# Designing a minibinder for mouse Oncostatin-M

Target, mouse Oncostatin-M: NRGCSNSSSQLLSQLQNQANLTGNTESLLEPYIRLQNLNTPDLRAACTQHSVAFPSEDTLRQLSKPHFLSTVYTTLDRVLYQLDALRQKFLKTPAFPKLDSARHNILGIRNNVFCMARLLNHSLEIPEPTQTDSGASRSTTTPDVFNTKIGSCGFLWGYHRFMGSVGRVFREWDDGSTRSRR

Starting binder: GRYRLRIRLKGDDEEYEVELSEEEYDSLFDQARDQVRWLKRFVRKYKGKKGFANHVRKYRAAIKEQEALLANPNATPEQVLAAIYDAMNA

This is the structural model for those sequences.
């Protein structure tokens, strides 16, 4: 974690912009779909049907500001872990530069969330990283090639939806009409 | 206990170094055989299905290449590992 030097208004503006840009599916999901030849209606449908649990937008809106920040922080940790696992499964780093960009952006968002929490005098609950899919994800070789592609696709789809929700919640902080006051 | 294999993938000029545990290394050929079994299952299920023709075609090619490699008594762990990843990227 870097030191925190920005004001709360600067951090909020940055987070709103970062979440909006990261929520754009062209930043990671669509390049992944093209790279993996999943760009037909049937394959795209299979991708969205392979759900990965992320907090819903309604759930995020009901959280207090400190709990929202903690939830975003821990969810982004899980995303970072899964992006590293995705890279290891396929190895084609030069063919997928968007993955590096996404990882970098997520680290920046996580740092800004940490700094915002400090400014609100809230200690983030940062659970020790767990390998919830450790038995399956530690293998560098998996026999079910197609299901691996679809599972990663579903994860990225859920990630982009989650980031869109995060951005919308942060925008409500700015306009003063949100239930997340305190 | 650790093995480092340098492999090259189809359509990529770069060489990759993959680290394997002793268990992963010792089971590479079995992993490849298991992958072929799963690819064949996919082909049987999805041949003729709308939207899957490209993957069926690519997986048939991967099966043929992997079976030829597994039948070669001179096949190396590096060749087998590369074939596993080539199928992952098909």
């Amino acid at each position: 974690n870097r030191g925190c030097s920005n004001s709360s208004s600067q951090l909020l503006s940055q987070l709103q912009n970062q979440a909006n840009l990261t929520g754009n599916t062209e930043s990671l999901l669509e390049p992944y779909i093209r790279l993996q030849n999943l760009n037909t209606p049937d394959l795209r449908a299979a991708c969205t049907q392979h759900s990965v649990a992320f907090p819903s937008e309604d759930t995020l809106r009901q959280l207090s500001k400190p709990h929202f920040l903690s939830t975003v922080y821990t969810t982004l940790d899980r995303v970072l872990y899964q992006l590293d696992a995705l890279r290891q499964k396929f190895l084609k780093t030069p063919a997928f530069p968007k993955l590096d960009s996404a990882r970098h952006n997520i680290l920046g968002i996580r740092n800004n969330v940490f700094c915002m929490a400090r400014l609100l005098n809230h200690s983030l609950e940062i659970p020790e990283p767990t390998q919830t899919d450790s038995g399956a994800s530690r293998s560098t070789t998996t026999p079910d090639v197609f299901n691996t592609k679809i599972g990663s696709c579903g994860f990225l789809w859920g990630y982009h939806r989650f980031m869109g929700s995060v951005g919308r919640v942060f925008r409500e902080w700015d306009d003063g009409s949100t239930r997340s006051r305190r | 206990g650790r093995y480092r294999l340098r492999i090259r993938l189809k359509g990529d000029d770069e060489e990759y170094e993959v680290e394997l545990s002793e268990e992963e290394y010792d089971s590479l050929f079995d992993q490849a055989r298991d992958q072929v079994r799963w690819l064949k299952r996919f082909v049987r299920k999805y041949k003729g299905k709308k939207g899957f023709a490209n993957h069926v075609r690519k997986y048939r090619a991967a099966i043929k290449e992997q079976e030829a490699l597994l039948a070669n008594p001179n096949a190396t762990p590096e060749q087998v590992l590369a074939a596993i990843y080539d199928a992952m990227n098909a």

None of these binders has been made or tested, so every structure and outcome is a computed prediction.

## Helix 3 and the target's L91 and V145

The binder's Y85 rests against the target's K89 and L91. Does Y to L at position 85 weaken or strengthen the grip?

It weakens the predicted grip severely, and the starting binder remains the parent, the design on which substitutions are made. No reliable bound arrangement emerges. Leucine is hydrophobic too, but probably cannot match the ring's reach and broad face.

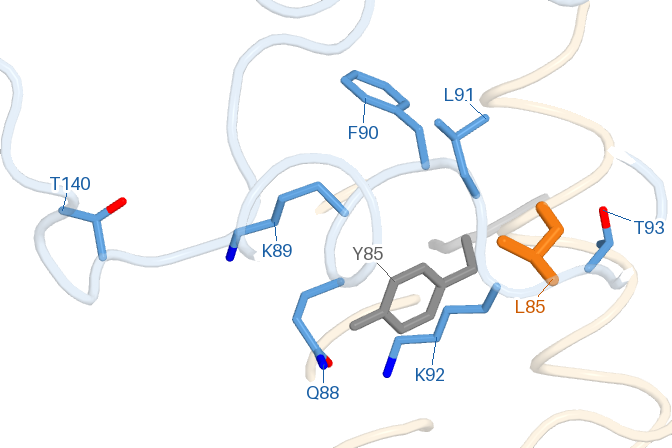
Y to L at position 85, with the old side chain gray, the new one orange, and target residues including K89 and L91 blue. Each close-up shows one of several predicted models, with close polar atoms joined by dashes; the text follows the consensus of the predictions, so the two can differ.

The binder's D12 grazes the target's K92, its E24 brushes target residues R138 to T140, and its Y85 meets target K89 and L91. Do D to Y at position 12, E to G at position 24 and Y to Q at position 85 together help or harm binding?

They harm predicted binding greatly, leaving the binder's placement uncertain, and the parent stays. Given the previous design, losing Y85 may be enough, but these three effects cannot be separated.

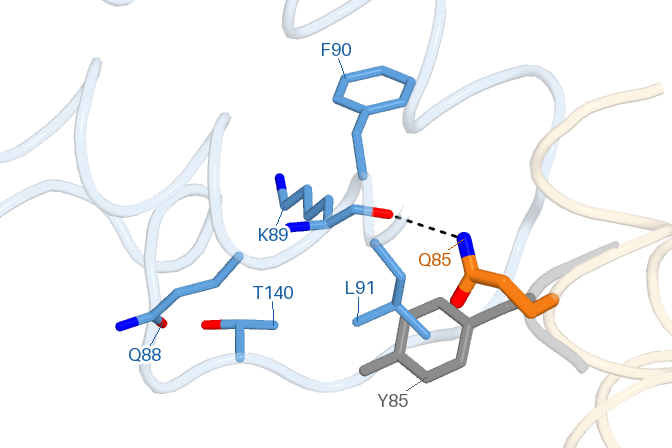
Y to Q at position 85, with target Q88 to L91 and T140.

The binder's A87 only just reaches the target's V145. Does binding survive A to L at position 87 intact?

No, it is predicted to weaken, so alanine stays. Leucine does settle against V145, and the binder's K10 and G11 gain backbone hydrogen bonds to target K92. However, binder V18, D34 and L39 lose their packing on target L91, P143 and V145, respectively. The added bulk may nudge neighboring surfaces apart.

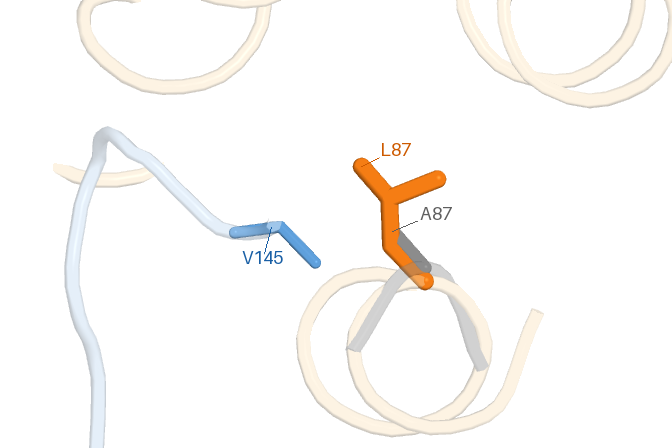
A to L at position 87, with target V145.

## Helices 1 and 2 and the target surface around F146

The binder's H55 touches the target's N37 and hydrogen-bonds to its K149 and the backbone of its Q36. Would H to E at position 55 loosen or tighten the hold?

It loosens the computed hold drastically, with no dependable placement, and is discarded. Although glutamate could in principle pair with lysine, a likely difficulty is that it replaces a ring with a charge near hydrophobic target residues.

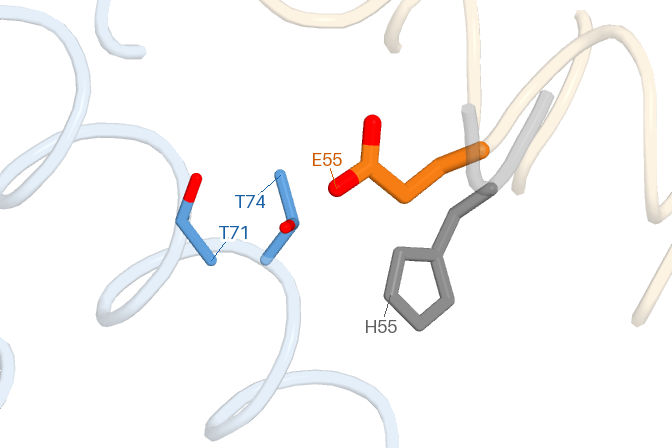
H to E at position 55, with the old binder laid onto the new pose and target T71 and T74 drawn.

On helix 1, the binder's Q35 lies against the target's P143 and V145. Put plainly, does Q to A at position 35 help or harm?

It harms predicted binding badly, so Q35 stays. No convincing complex forms in the model. Alanine is presumably too short to fill glutamine's place against the target.

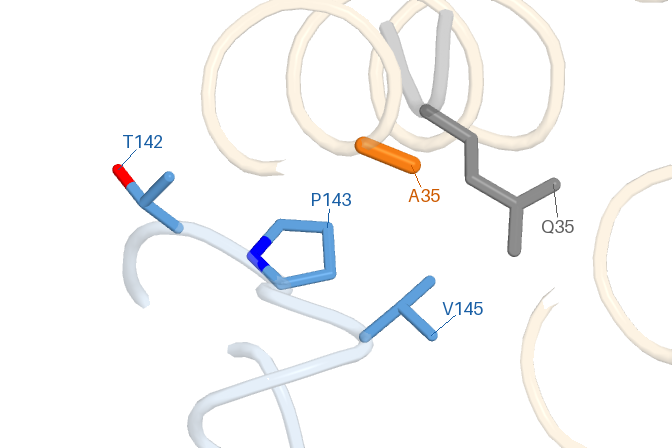
Q to A at position 35, with target T142, P143 and V145.

Take the same binder Q35, beside target P143 and V145. Does binding come through Q to F at position 35 intact?

No, modelled binding falls sharply, again without a trustworthy placement, and the parent stands. Since both a small and a large hydrophobic residue fare poorly, the site may need glutamine's slim shape, its polar tip, or both.

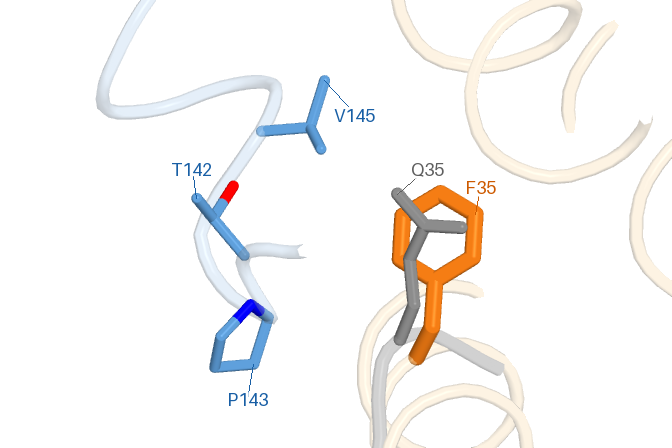
Q to F at position 35, with target T142, P143 and V145.

The binder's W38 leans on the target's P143 and D144. Does W to N at position 38 weaken or strengthen the grip?

It strengthens the predicted grip, and this design becomes the parent. N38 keeps both contacts and adds hydrogen bonds to target D144 and the backbone of V145, although binder V18 leaves target L91. A target helix begins here, and a small amide probably suits its exposed polar groups better than a bulky ring does.

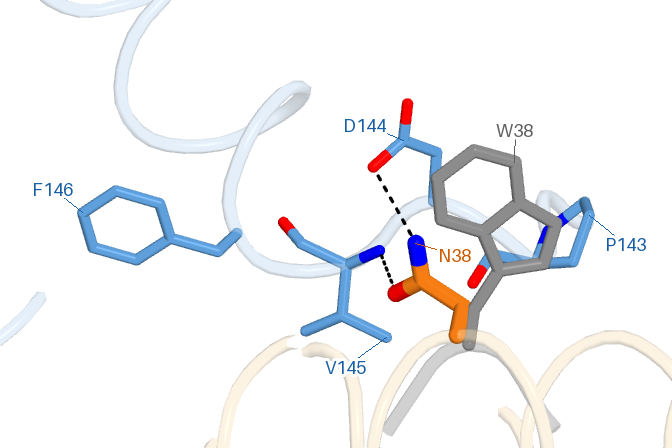
W to N at position 38, with target P143 to F146.

In this parent, the binder's H55 touches target N37 and F146 and hydrogen-bonds to target K149 and the Q36 backbone. Does H to F at position 55 help or harm binding?

It helps predicted binding and is carried forward. F55 gives up both hydrogen bonds but nestles among the target's N37, L38, L43, F146 and K149. Elsewhere, binder V18 regains target L91, and the backbone of binder M88 bonds to K149. Together with the glutamate result, this suggests that filling a largely hydrophobic hollow matters more than polar bonding at position 55.

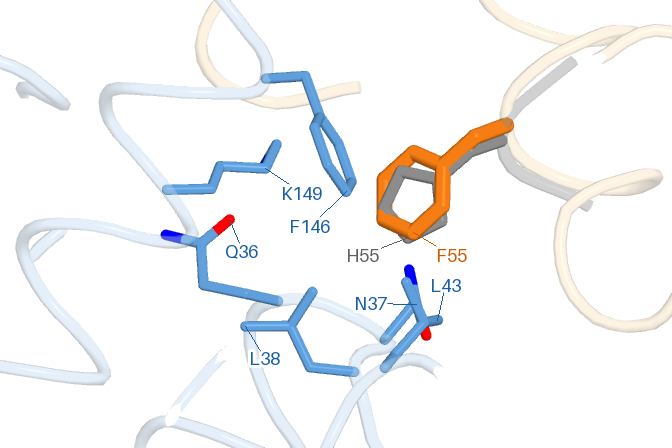
H to F at position 55, with target Q36, N37, L38, L43, F146 and K149.

Nearby, the binder's F52 sits against the target's L43 and F146. Does binding survive F to Y at position 52?

Yes, predicted binding is about the same, and the parent is unchanged. Y52 touches the same residues, which suggests that the ring does the work and the hydroxyl is simply tolerated.

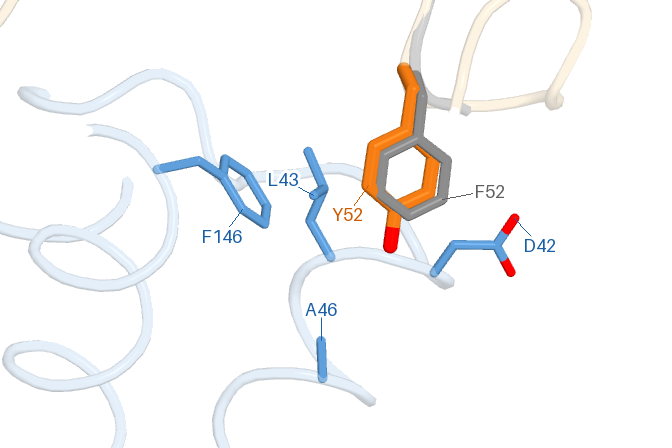
F to Y at position 52, with target D42, L43, A46 and F146.

## The target loop at L91 and K92

The binder's Y85 still contacts target K89 and L91. Would Y to K at position 85 loosen or tighten the hold?

It loosens the computed hold, so tyrosine stays. K85 retains L91 and hydrogen-bonds to the target's S139 and Q88 backbone, while binder E24 gains a salt bridge with target R138. The K89 contact disappears, as do backbone hydrogen bonds from binder K10 and A90. The new polar contacts apparently cannot make up for the aromatic ring, which leucine and glutamine also lack.

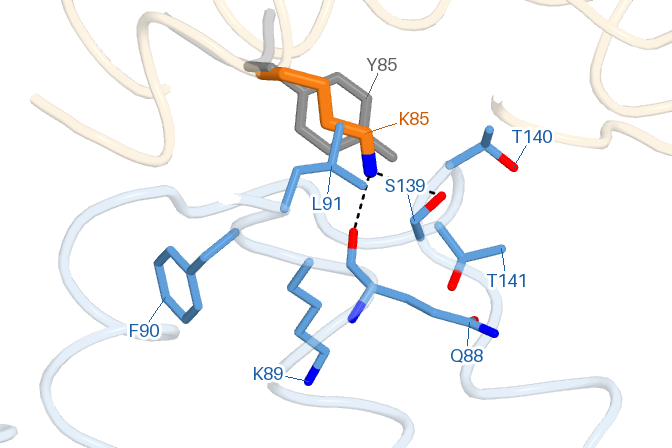
Y to K at position 85, with target residues including Q88, K89, L91 and S139.

L9, in a binder loop, touches the target's L91 and K92. Does L to N at position 9 help or harm?

It harms predicted binding and is dropped. N9 still reaches L91 but loses K92, and the backbone bond from binder K10 to K92 goes too. Farther away, binder F52 leaves target L43 and binder F55 leaves target N37. Leucine probably matches this loop's hydrocarbon surfaces better than an amide does.

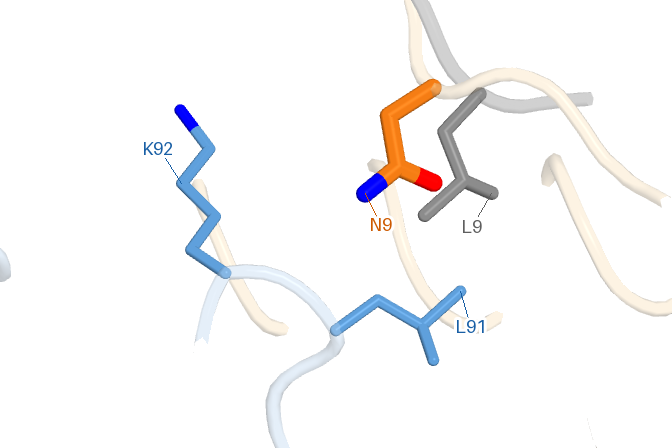
L to N at position 9, with target L91 and K92.

## The binder's helices around target V145

The binder's R44 has no lasting target contact, and its F52 meets target L43 and F146. Its M88 lies against target F90, V145 and T148, with a backbone hydrogen bond to K149. Does binding survive the combination of R to K at position 44, F to Y at position 52 and M to E at position 88?

Yes, and the prediction improves slightly, making this the parent. K44 stays clear of the target, Y52 keeps the ring's partners, and E88 retains V145 and the backbone bond while losing F90 and T148. The binder shifts, gaining a salt bridge from its D12 to target K92 and a backbone bond from its G51 to target T40, but losing its L9 and K10 contacts with K92. The position 52 substitution is neutral alone, and the small gain cannot be assigned to any one change.

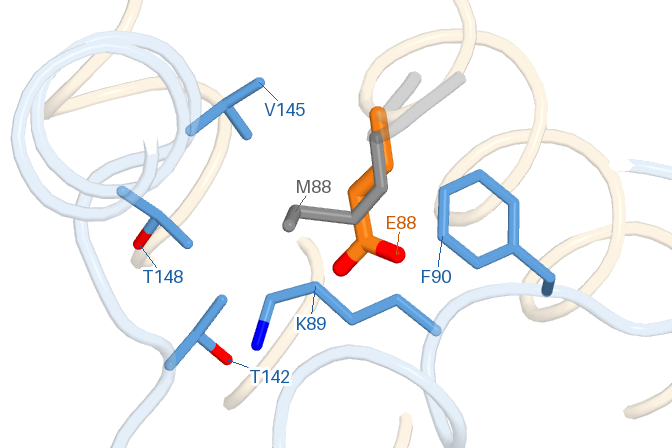
M to E at position 88, with target residues including F90, V145 and T148.

The binder's V43 makes no persistent contact with the target. Does V to I at position 43 weaken or strengthen the grip?

Neither: the predicted grip is essentially unchanged, and valine stays. I43 is also out of contact, which probably explains why an extra carbon matters little. Binder E14 takes over from D12 in the salt bridge with target K92.

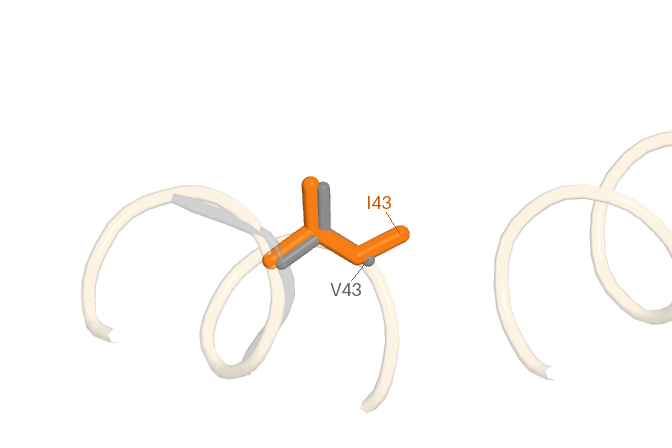
V to I at position 43, with no target residue near enough to draw.

The binder's Q35 now rests on target V145 alone. Does Q to R at position 35 help or harm binding?

It harms predicted binding greatly, and the parent stands. R35 touches target T142 instead of V145, and binder N38 loses its packing on target D144 while bonding to the T142 backbone. The long, charged side chain may push helix 1 out of register, consistent with a site closely fitted to glutamine.

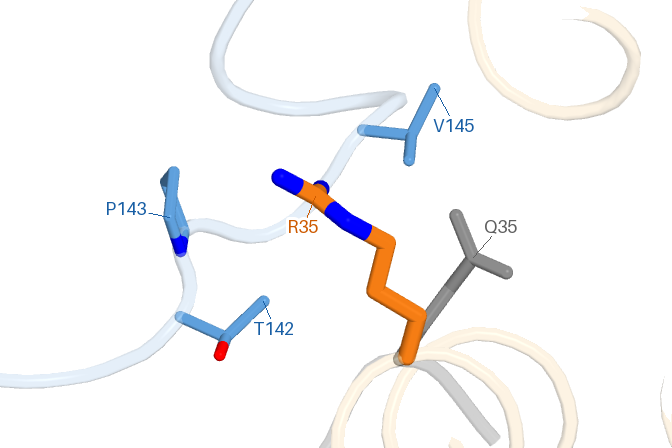
Q to R at position 35, with target T142, P143 and V145.

## The whole interface

The best design combines W to N at position 38, R to K at position 44, F to Y at position 52, H to F at position 55 and M to E at position 88. Its predicted binding is far better than the starting binder's, though confidence in the modelled interface is moderate.

Its sequence: GRYRLRIRLKGDDEEYEVELSEEEYDSLFDQARDQVRNLKRFVKKYKGKKGYANFVRKYRAAIKEQEALLANPNATPEQVLAAIYDAENA

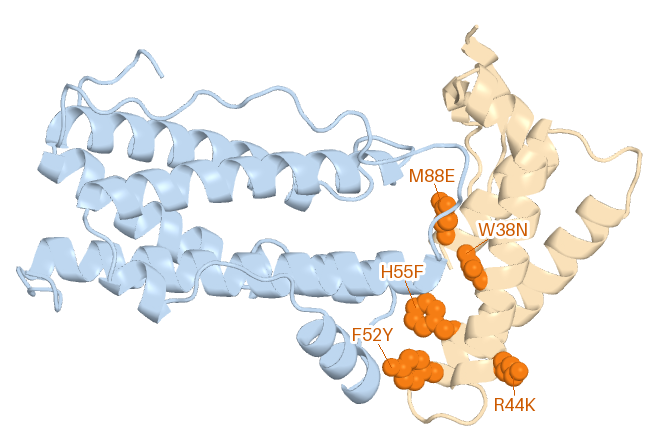
The final complex, with the target pale blue, the binder pale orange and side chains that differ from the start as orange spheres.

The predictions favor aromatic rings against the target's L43 and F146: phenylalanine at binder position 55, and phenylalanine or tyrosine at 52. Beside target D144 and V145 they favor neutral amides, glutamine at 35 and asparagine at 38. The target's L91 loop is best served by tyrosine at 85 and leucine at 9. Binder Y16, V18, L39, F42 and Y59 add packing, though no design varies them.

The predictions argue against glutamate at binder position 55, alanine, phenylalanine or arginine at 35, leucine's bulk at 87, asparagine at 9, and removing the ring at 85, even in exchange for new hydrogen bonds.